# Side-chain swaps in a nanobody against AlpA

The target was the putative DNA-binding transcriptional regulator AlpA from Actinomycetes.

Target sequence: MSSTATHTDDDLMTVPDVLHVLRPLSKRTFYRWRETGKAPICIRLPNGELRIHRSDFKEWLDSHREQVAA

Starting nanobody, numbered sequentially along the chain: EVQLAESGGGLVEPGGSLRLSCAASGRTSGISILGWGRQAPGKQRELVATILADGIAMYVDSVKGRFTISRDNAKNTVYLQMNSLKPEDTAVYYCNAKWFSPNLSIAESWGQGTQVTVSS

Structure prediction before any mutation:
């Protein structure tokens, strides 16, 4: 069953997009956050590139604003 | 719809220190990222330090070890402690805030700036 929403690209950020928002965060530090489980949830496309849903990025930033796991 | 007001700039000798403050008002509960940028004469404005609400801070290499960003969430205030100041730190310093708009785009606001001058 295919999704009726084919607009996922409109909701997706690239790694450069995320780094721009988080300036002056370096690419190296972002990938290290991925390695240690501290980065936003990433989607790996078939071509190997990474994408991040804006909603997942917001949720990740919100977890830094308030500790909801408590 | 976030308003930012900077203070604490001034004239200081090389090696000296200054503490900048920025008070945020308006819709402050949604602010995701606070930061400080600067614009030196003839250069583009650059963010030099940013901080998440839980205190995770990020710095450009040129200020690491000398500048410390901090925030007081109860007062909606962000600070920049600048130590070991150098003439190349001379710039107008601007407070920055980022938040998500309802359509999930990133909105950004800058303050009016405070002058920091490090005399040679």
């Amino acid at each position: 069953m295919s999704s009726t929403a084919t607009h996922t690209d409109d909701d997706l950020m690239t790694v450069p997009d995320v780094l721009h928002v988080l300036r002056p965060l370096s690419k190296r530090t972002f990938y290290r956050w991925r390695e240690t489980g501290k980065a936003p949830i990433c989607i790996r496309l078939p071509n190997g590139e990474l994408r991040i849903h804006r909603s997942d990025f917001k949720e990740w930033l919100d977890s830094h604003r308030e500790q909801v796991a408590a | 719809e976030v308003q930012l007001a900077e203070s604490g700039g001034g004239l200081v000798e090389p090696g000296g220190s200054l503490r900048l403050s920025c008070a945020a008002s308006g819709r402050t509960s949604g602010i995701s990222i606070l930061g400080w940028g600067r614009q030196a004469p003839g250069k583009q404005r650059e963010l030099v330090a940013t901080i998440l609400a839980d205190g995770i801070a990020m710095y450009v290499d040129s200020v690491k070890g000398r500048f410390t960003i901090s925030r007081d969430n109860a007062k909606n205030t962000v600070y920049l402690q600048m130590n070991s100041l150098k003439p190349e730190d001379t710039a107008v310093y601007y407070c920055n805030a980022k938040w998500f708009s309802p359509n999930l785009s990133i909105a950004e606001s800058w303050g009016q700036g405070t002058q920091v001058t490090v005399s040679s």

All structures and binding effects described here were computed, and none were measured.

## Ser32→Tyr + Leu52→Asp

In the starting nanobody, Ser32 of CDR1 rested on the target's Leu61, while Leu52 of CDR2 lay against the target's Trp60 and His64. The predicted effect of swapping both was strongly negative, and the variant had no reliable binding pose. A carboxylate pressed against aromatic rings is costly to strip of water, so Asp52 was a plausible culprit. The starting sequence remained the working design.

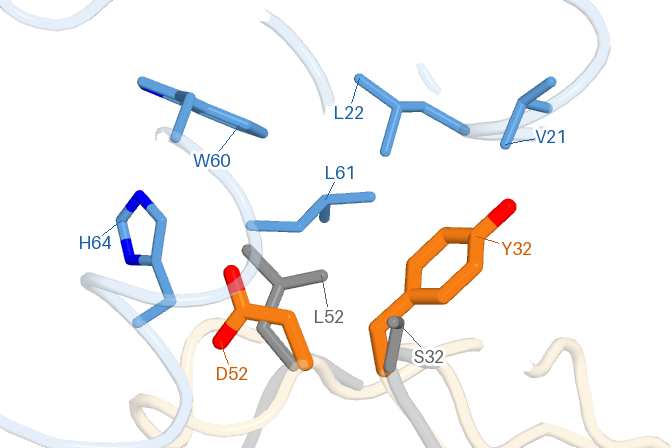
Ser32→Tyr + Leu52→Asp with target Trp60, Leu61 and His64, showing old side chains in gray, new ones in orange and target residues in blue. Only one of the repeated predictions is pictured each time, with dashes for its possible hydrogen bonds; some don't hold up in repeat predictions, and the text doesn't count them.

## Ile33→Asp + Leu52→Met

Ile33, also in CDR1, touched the target's Val21 and Leu61, and Leu52 sat on target Trp60 and His64. These swaps were predicted to weaken binding severely. The nanobody could no longer be placed with confidence. Methionine preserved much of leucine's character, so I suspected the charge introduced beside a hydrophobic patch at position 33, although the swaps were not separated.

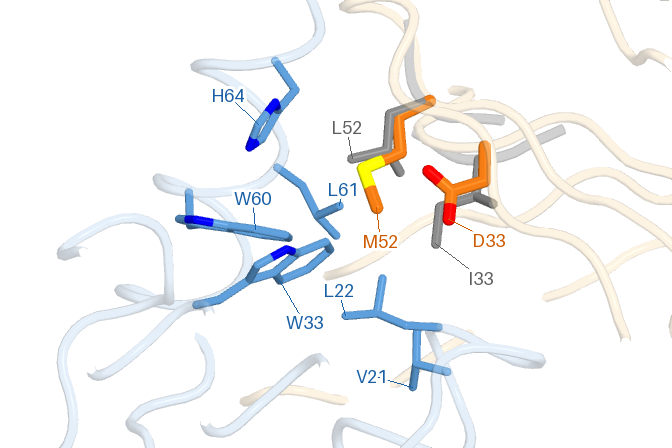
Ile33→Asp + Leu52→Met with target Val21, Trp60, Leu61 and His64.

## Asp54→Ala + Leu104→Phe

The nanobody's Asp54, in CDR2, lay against target His64 and hydrogen-bonded to it through both backbone and side chain. Leu104, in CDR3, contacted target Arg54 and Ser55, with a backbone hydrogen bond to the arginine. Predicted binding hardly changed, and the working design stood.

Ala54 still touched His64 but lost the hydrogen bonds, while the nanobody's Leu52 traded that histidine for target Leu61. Phe104 kept the leucine's interactions and also reached target Lys58. Either the gains offset the losses or neither mattered much.

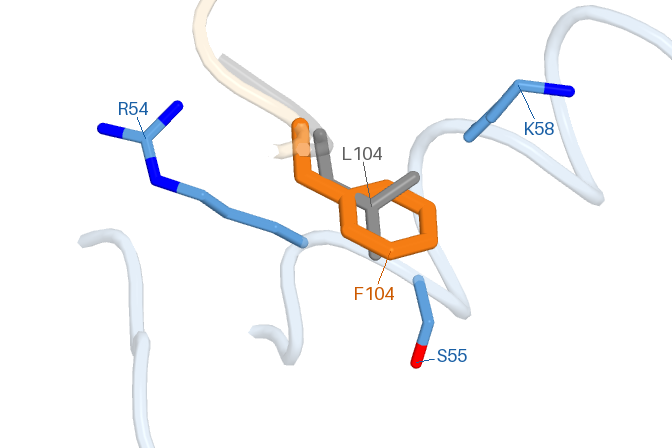
Leu104→Phe with target Arg54, Ser55 and Lys58.

## Ile33→Ser + Leu104→Val

This variant shortened both Ile33, which met target Val21 and Leu61, and Leu104, which met target Arg54 and Ser55. It was computed to be highly unfavorable. No dependable pose emerged. Serine probably could not replace the isoleucine's hydrophobic packing, and the shorter valine may have added to the loss.

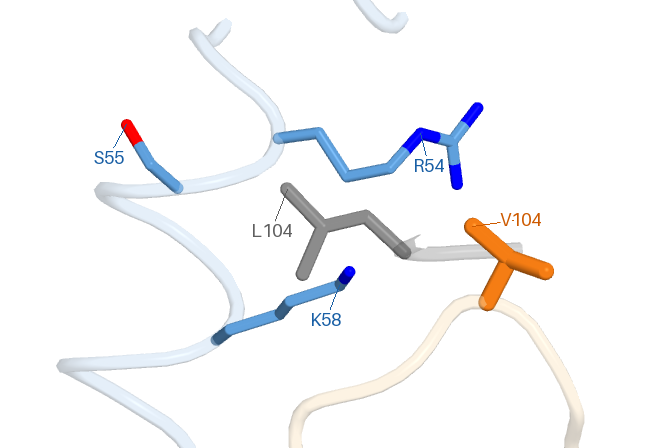
Leu104→Val with target Arg54, Ser55 and Lys58.

## Phe100→Met + Ser105→Tyr

Within CDR3, Phe100 lay across the target's Phe57, Lys58 and Leu61, whereas Ser105 only grazed target Arg54. The pair was predicted to strengthen binding and became the working design.

Met100 retained the phenylalanine's partners and added Arg54. Tyr105 settled against that same arginine and hydrogen-bonded to target Asp10, and the nanobody's Leu104 gained contact with Lys58. A flexible methionine may have fitted the helix surface better, or the tyrosine may have covered ground that serine could not.

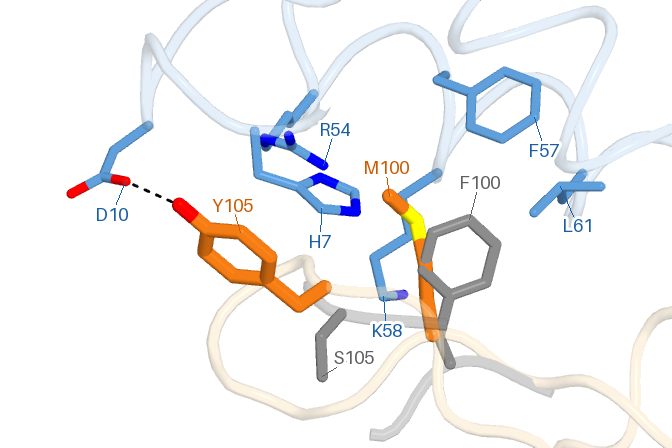
Phe100→Met + Ser105→Tyr with target Asp10, Arg54, Phe57, Lys58 and Leu61.

## Leu52→Thr + Leu104→Tyr

Leu52 still rested on target Trp60 and His64, and Leu104 now spanned target Arg54, Ser55 and Lys58. Here the predicted effect was negative.

Thr52 made no persistent contact, and the nanobody's neighboring Asp54 lost a hydrogen bond to His64. Tyr104 kept the leucine's packing but not its backbone hydrogen bond to Arg54. Since a ring had been accommodated at 104 before, threonine's short reach seemed the likelier problem.

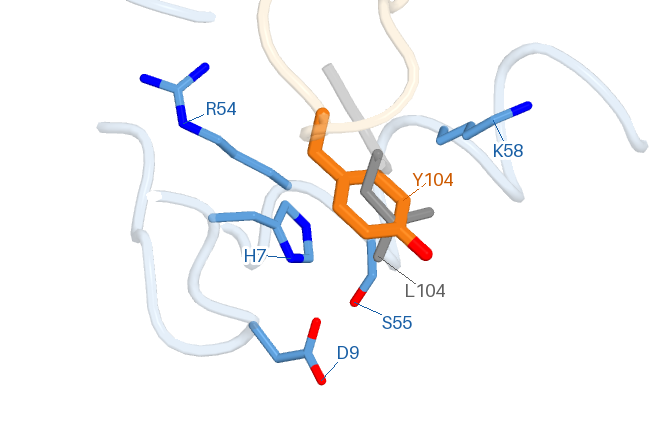
Leu104→Tyr with target Arg54, Ser55 and Lys58.

## Thr50→Trp + Leu52→Gln

Thr50 of CDR2 nestled against the target loop at Arg23 and Pro24, hydrogen-bonding to the Arg23 backbone. Leu52 covered target Trp60 and His64. Replacing them was predicted to diminish binding sharply, leaving no trustworthy pose. Tryptophan probably crowded the loop while removing the threonine hydroxyl, and glutamine brought a polar amide to an aromatic surface.

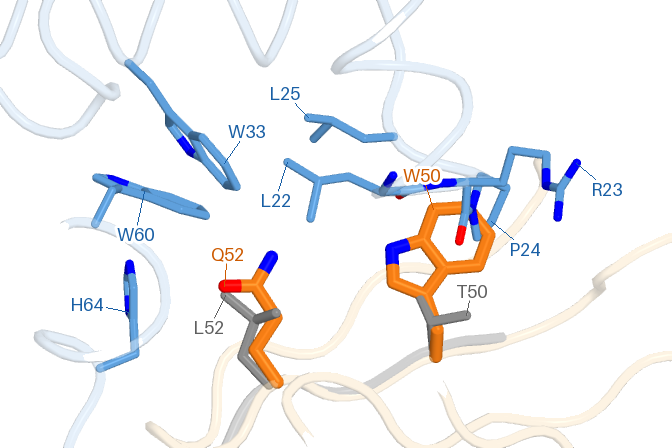
Thr50→Trp + Leu52→Gln with target Arg23, Pro24, Trp60 and His64.

## Tyr59→Phe + Tyr105→Met

Tyr59, at the end of CDR2, only brushed target Pro24. Tyr105 leaned on target Arg54 and hydrogen-bonded to target Asp10. The swaps were computed to be roughly neutral and were not kept.

Phe59 remained peripheral, and the nanobody's Thr50 lost its packing on target Arg23. Met105 stayed on Arg54 without the Asp10 bond, suggesting that this bond contributed little.

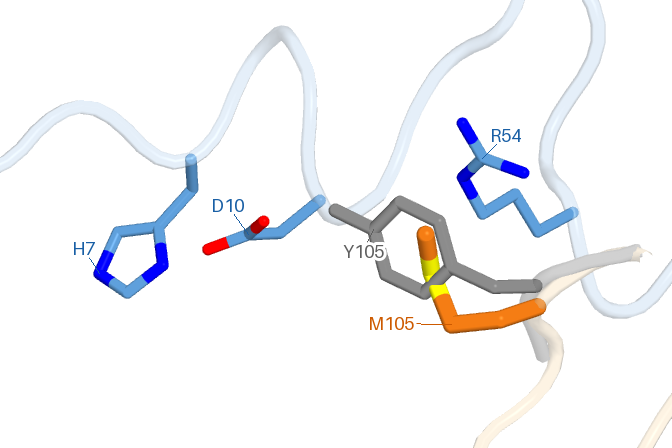
Tyr105→Met with target Asp10 and Arg54.

## Ser32→Tyr + Ala53→Glu

Ser32 touched target Leu61, and Ala53 of CDR2 skimmed target His64 and Arg65. This combination was computed to be favorable, and it replaced the working design.

Tyr32 extended over target Leu61, Asp62 and Arg65, hydrogen-bonding to the aspartate. Glu53 lay along Arg65 and target Glu66, forming a salt bridge with the former and a hydrogen bond to the backbone of the latter. The nanobody's Ile33 and Met100 both lost their packing on Leu61. Longer side chains apparently paid off by reaching complementary polar groups at the helix end. Tyrosine's acceptability here also pointed to Asp52 as the trouble in the first variant.

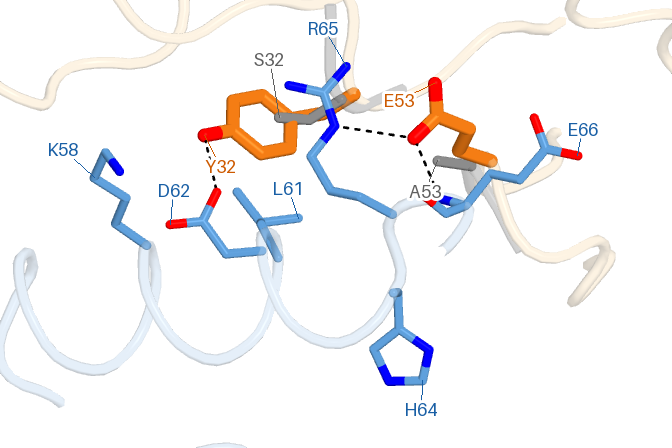
Ser32→Tyr + Ala53→Glu with target Leu61, Asp62, Arg65 and Glu66.

## Ser29→Gln + Asn103→Arg

Ser29 of CDR1 made a backbone hydrogen bond to target Arg65, and Asn103 of CDR3 had no lasting partner. The predicted effect was negligible, so the working design stayed. Gln29 preserved the bond, as a backbone interaction allows, and Arg103 found no stable contact either. Neither side chain appeared to take much part in the interface.

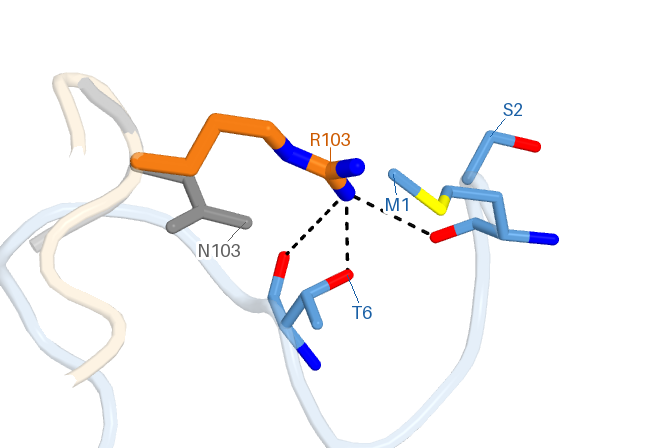
Asn103→Arg with target Met1, Ser2 and Thr6.

## Tyr59→Trp + Met100→Tyr

Tyr59 remained at the fringe of target Pro24, and Met100 by now rested mainly on target Lys58. The variant was predicted to weaken binding.

Trp59 was no more engaged than the tyrosine. Tyr100 touched Lys58 and target Leu61 and hydrogen-bonded to the lysine's backbone. The nanobody's Tyr32 also gained a bond to Lys58, while its Leu104 left target Ser55. These contacts, mostly gains, did not explain the result.

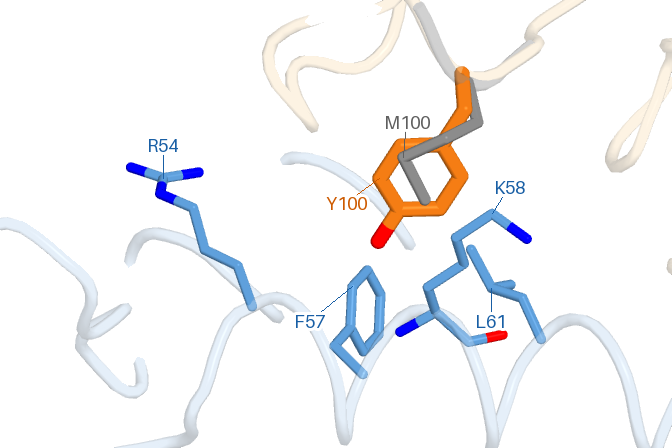
Met100→Tyr with target Arg54, Phe57, Lys58 and Leu61.

## Tyr32→Glu + Glu53→Trp

Tyr32 covered target Leu61, Asp62 and Arg65 and bonded to the aspartate, while Glu53 held Arg65 and the backbone of target Glu66. Exchanging both had a strongly negative predicted effect, with no credible pose remaining. Glu32 would have faced a like charge in Asp62, and Trp53 could not have made the salt bridge. Either might have sufficed.

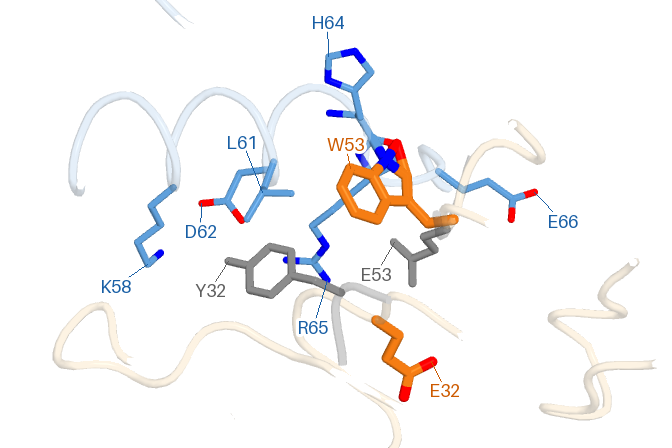
Tyr32→Glu + Glu53→Trp with target Leu61, Asp62, Arg65 and Glu66.

## Ile33→Tyr + Thr50→Ala

Ile33 now lay loosely against target Val21, Leu22 and Leu61. Thr50 sat on target Arg23 and Pro24 and bonded to the Arg23 backbone. The swaps were computed to be very unfavorable.

The nanobody adopted a different pose, with Tyr33 on target Pro16 and Ala50 making no regular contact. The original site may have lacked room for a ring at 33, or the missing hydroxyl at 50 may have released the loop.

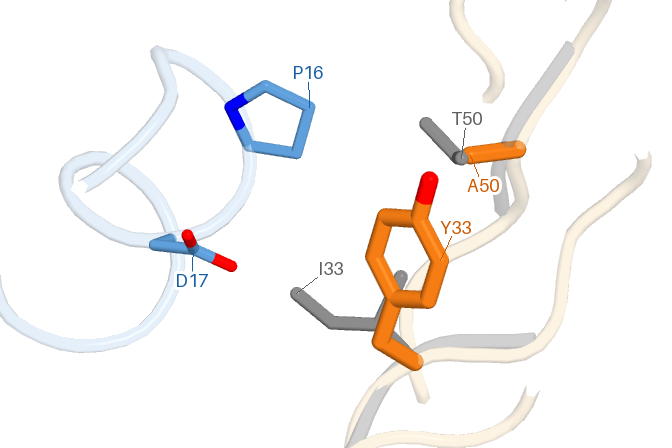
Ile33→Tyr + Thr50→Ala with target Pro16 and Asp17.

## Ser29→Leu + Met58→Trp

The backbone of Ser29 bonded to target Arg65, and the nanobody's Met58, in CDR2, lay on target Leu22, Pro24 and Leu25. These swaps were predicted to boost binding and were carried forward.

Trp58 kept the methionine's partners, reached the target's Trp33 and hydrogen-bonded to the Leu22 backbone. Leu29 lost the bond to Arg65 and scarcely met it. Elsewhere, the nanobody's Ile33 regained target Leu61 and its Ile106 gained target Phe57, while Thr50 lost packing on Pro24 and Leu104 left target Lys58. The indole, a broad hydrophobic ring with a hydrogen-bond donor, was the likelier contributor, though it was not tested alone.

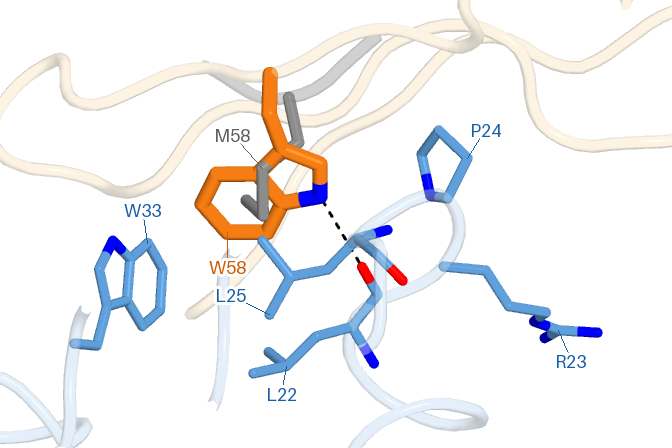
Met58→Trp with target Leu22, Pro24, Leu25 and Trp33.

## Gly30→Ser + Tyr32→Glu

Gly30 of CDR1 passed close to target Arg65, and Tyr32 lay over target Leu61, Asp62 and Arg65, bonded to the aspartate. The variant was predicted to weaken binding greatly and yielded no convincing pose. Losing the ring and placing an acid near Asp62 again offered an explanation, although replacing glycine could also have strained the loop.

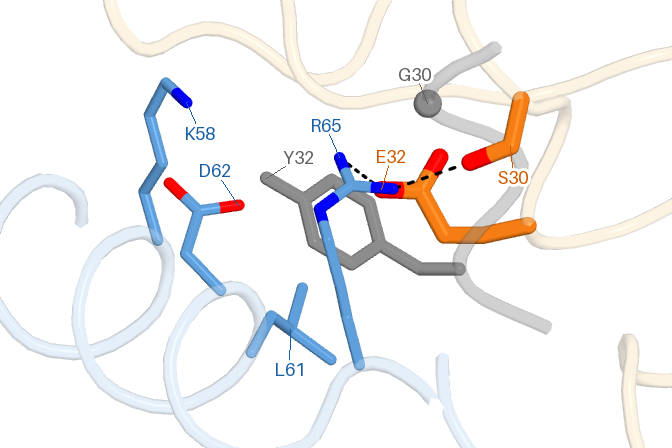
Gly30→Ser + Tyr32→Glu with target Leu61, Asp62 and Arg65.

## Glu53→Trp + Asp54→Ser

Glu53 engaged target Arg65 and Glu66, and the nanobody's Asp54 hydrogen-bonded to target His64. Removing both acids was computed to be deeply unfavorable, and the pose became uncertain. Alanine had earlier been tolerated at 54, so suspicion fell on Trp53. Because the design had also docked with Ala53, the indole's bulk may have mattered beyond the lost salt bridge.

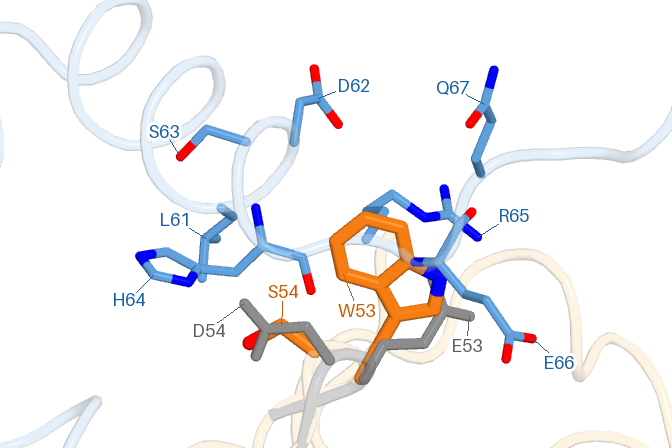
Glu53→Trp + Asp54→Ser with target His64, Arg65 and Glu66.

## Tyr105→Trp + Ile106→Val

Tyr105 rested on target Arg54, and Ile106 of CDR3 bridged target Val21 and Phe57. Predicted binding was essentially unchanged, and the swaps were not retained. Trp105 stayed on the arginine, while Val106 kept Val21 but lost Phe57. The nanobody's Met100 regained target Leu61, perhaps in compensation.

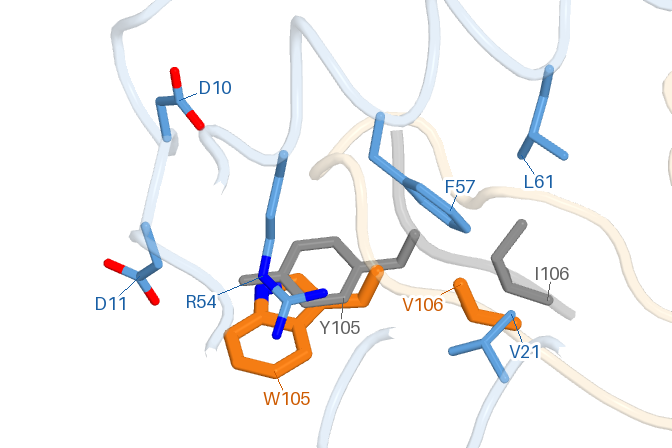
Tyr105→Trp + Ile106→Val with target Val21, Arg54 and Phe57.

## The resulting design

The best design overall carried Ser29→Leu + Ser32→Tyr + Ala53→Glu + Met58→Trp + Phe100→Met + Ser105→Tyr. It was predicted to bind far more strongly than the starting nanobody, with a confidently modelled interface.

Final sequence: EVQLAESGGGLVEPGGSLRLSCAASGRTLGIYILGWGRQAPGKQRELVATILEDGIAWYVDSVKGRFTISRDNAKNTVYLQMNSLKPEDTAVYYCNAKWMSPNLYIAESWGQGTQVTVSS

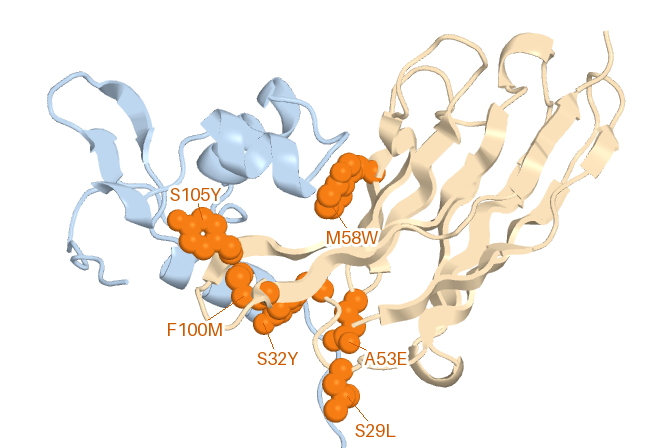
The final complex, with the target in pale blue, the nanobody in pale orange and side chains that differ from the start as orange spheres.

## What AlpA wants from a binder

Because swaps came in pairs, the preferences at individual positions were inferences. The predictions favored a hydrophobic center, with nanobody Ile33 against target Leu61 and Leu52 against target Trp60 and His64. Every variant that replaced either residue fared worse. At the end of that helix, they favored Tyr32 reaching target Asp62 and Glu53 pairing with target Arg65.

At the target's Leu22–Leu25 loop, the predictions favored a small hydroxyl-bearing residue at nanobody position 50 and tryptophan at 58, each bonding to the backbone. In CDR3 they favored methionine at 100 beside target Lys58, leucine or phenylalanine at 104, a sizeable uncharged side chain at 105 on target Arg54, and an aliphatic one at 106 on target Val21. Nanobody positions 29 and 103 looked permissive.

The predictions argued against polar or charged side chains at nanobody positions 33 and 52, an acid at 32, and bulky rings at 33, 50 or 53. They also cautioned against judging a design by added hydrogen bonds, since the Tyr100 variant gained them and was still predicted to bind more weakly.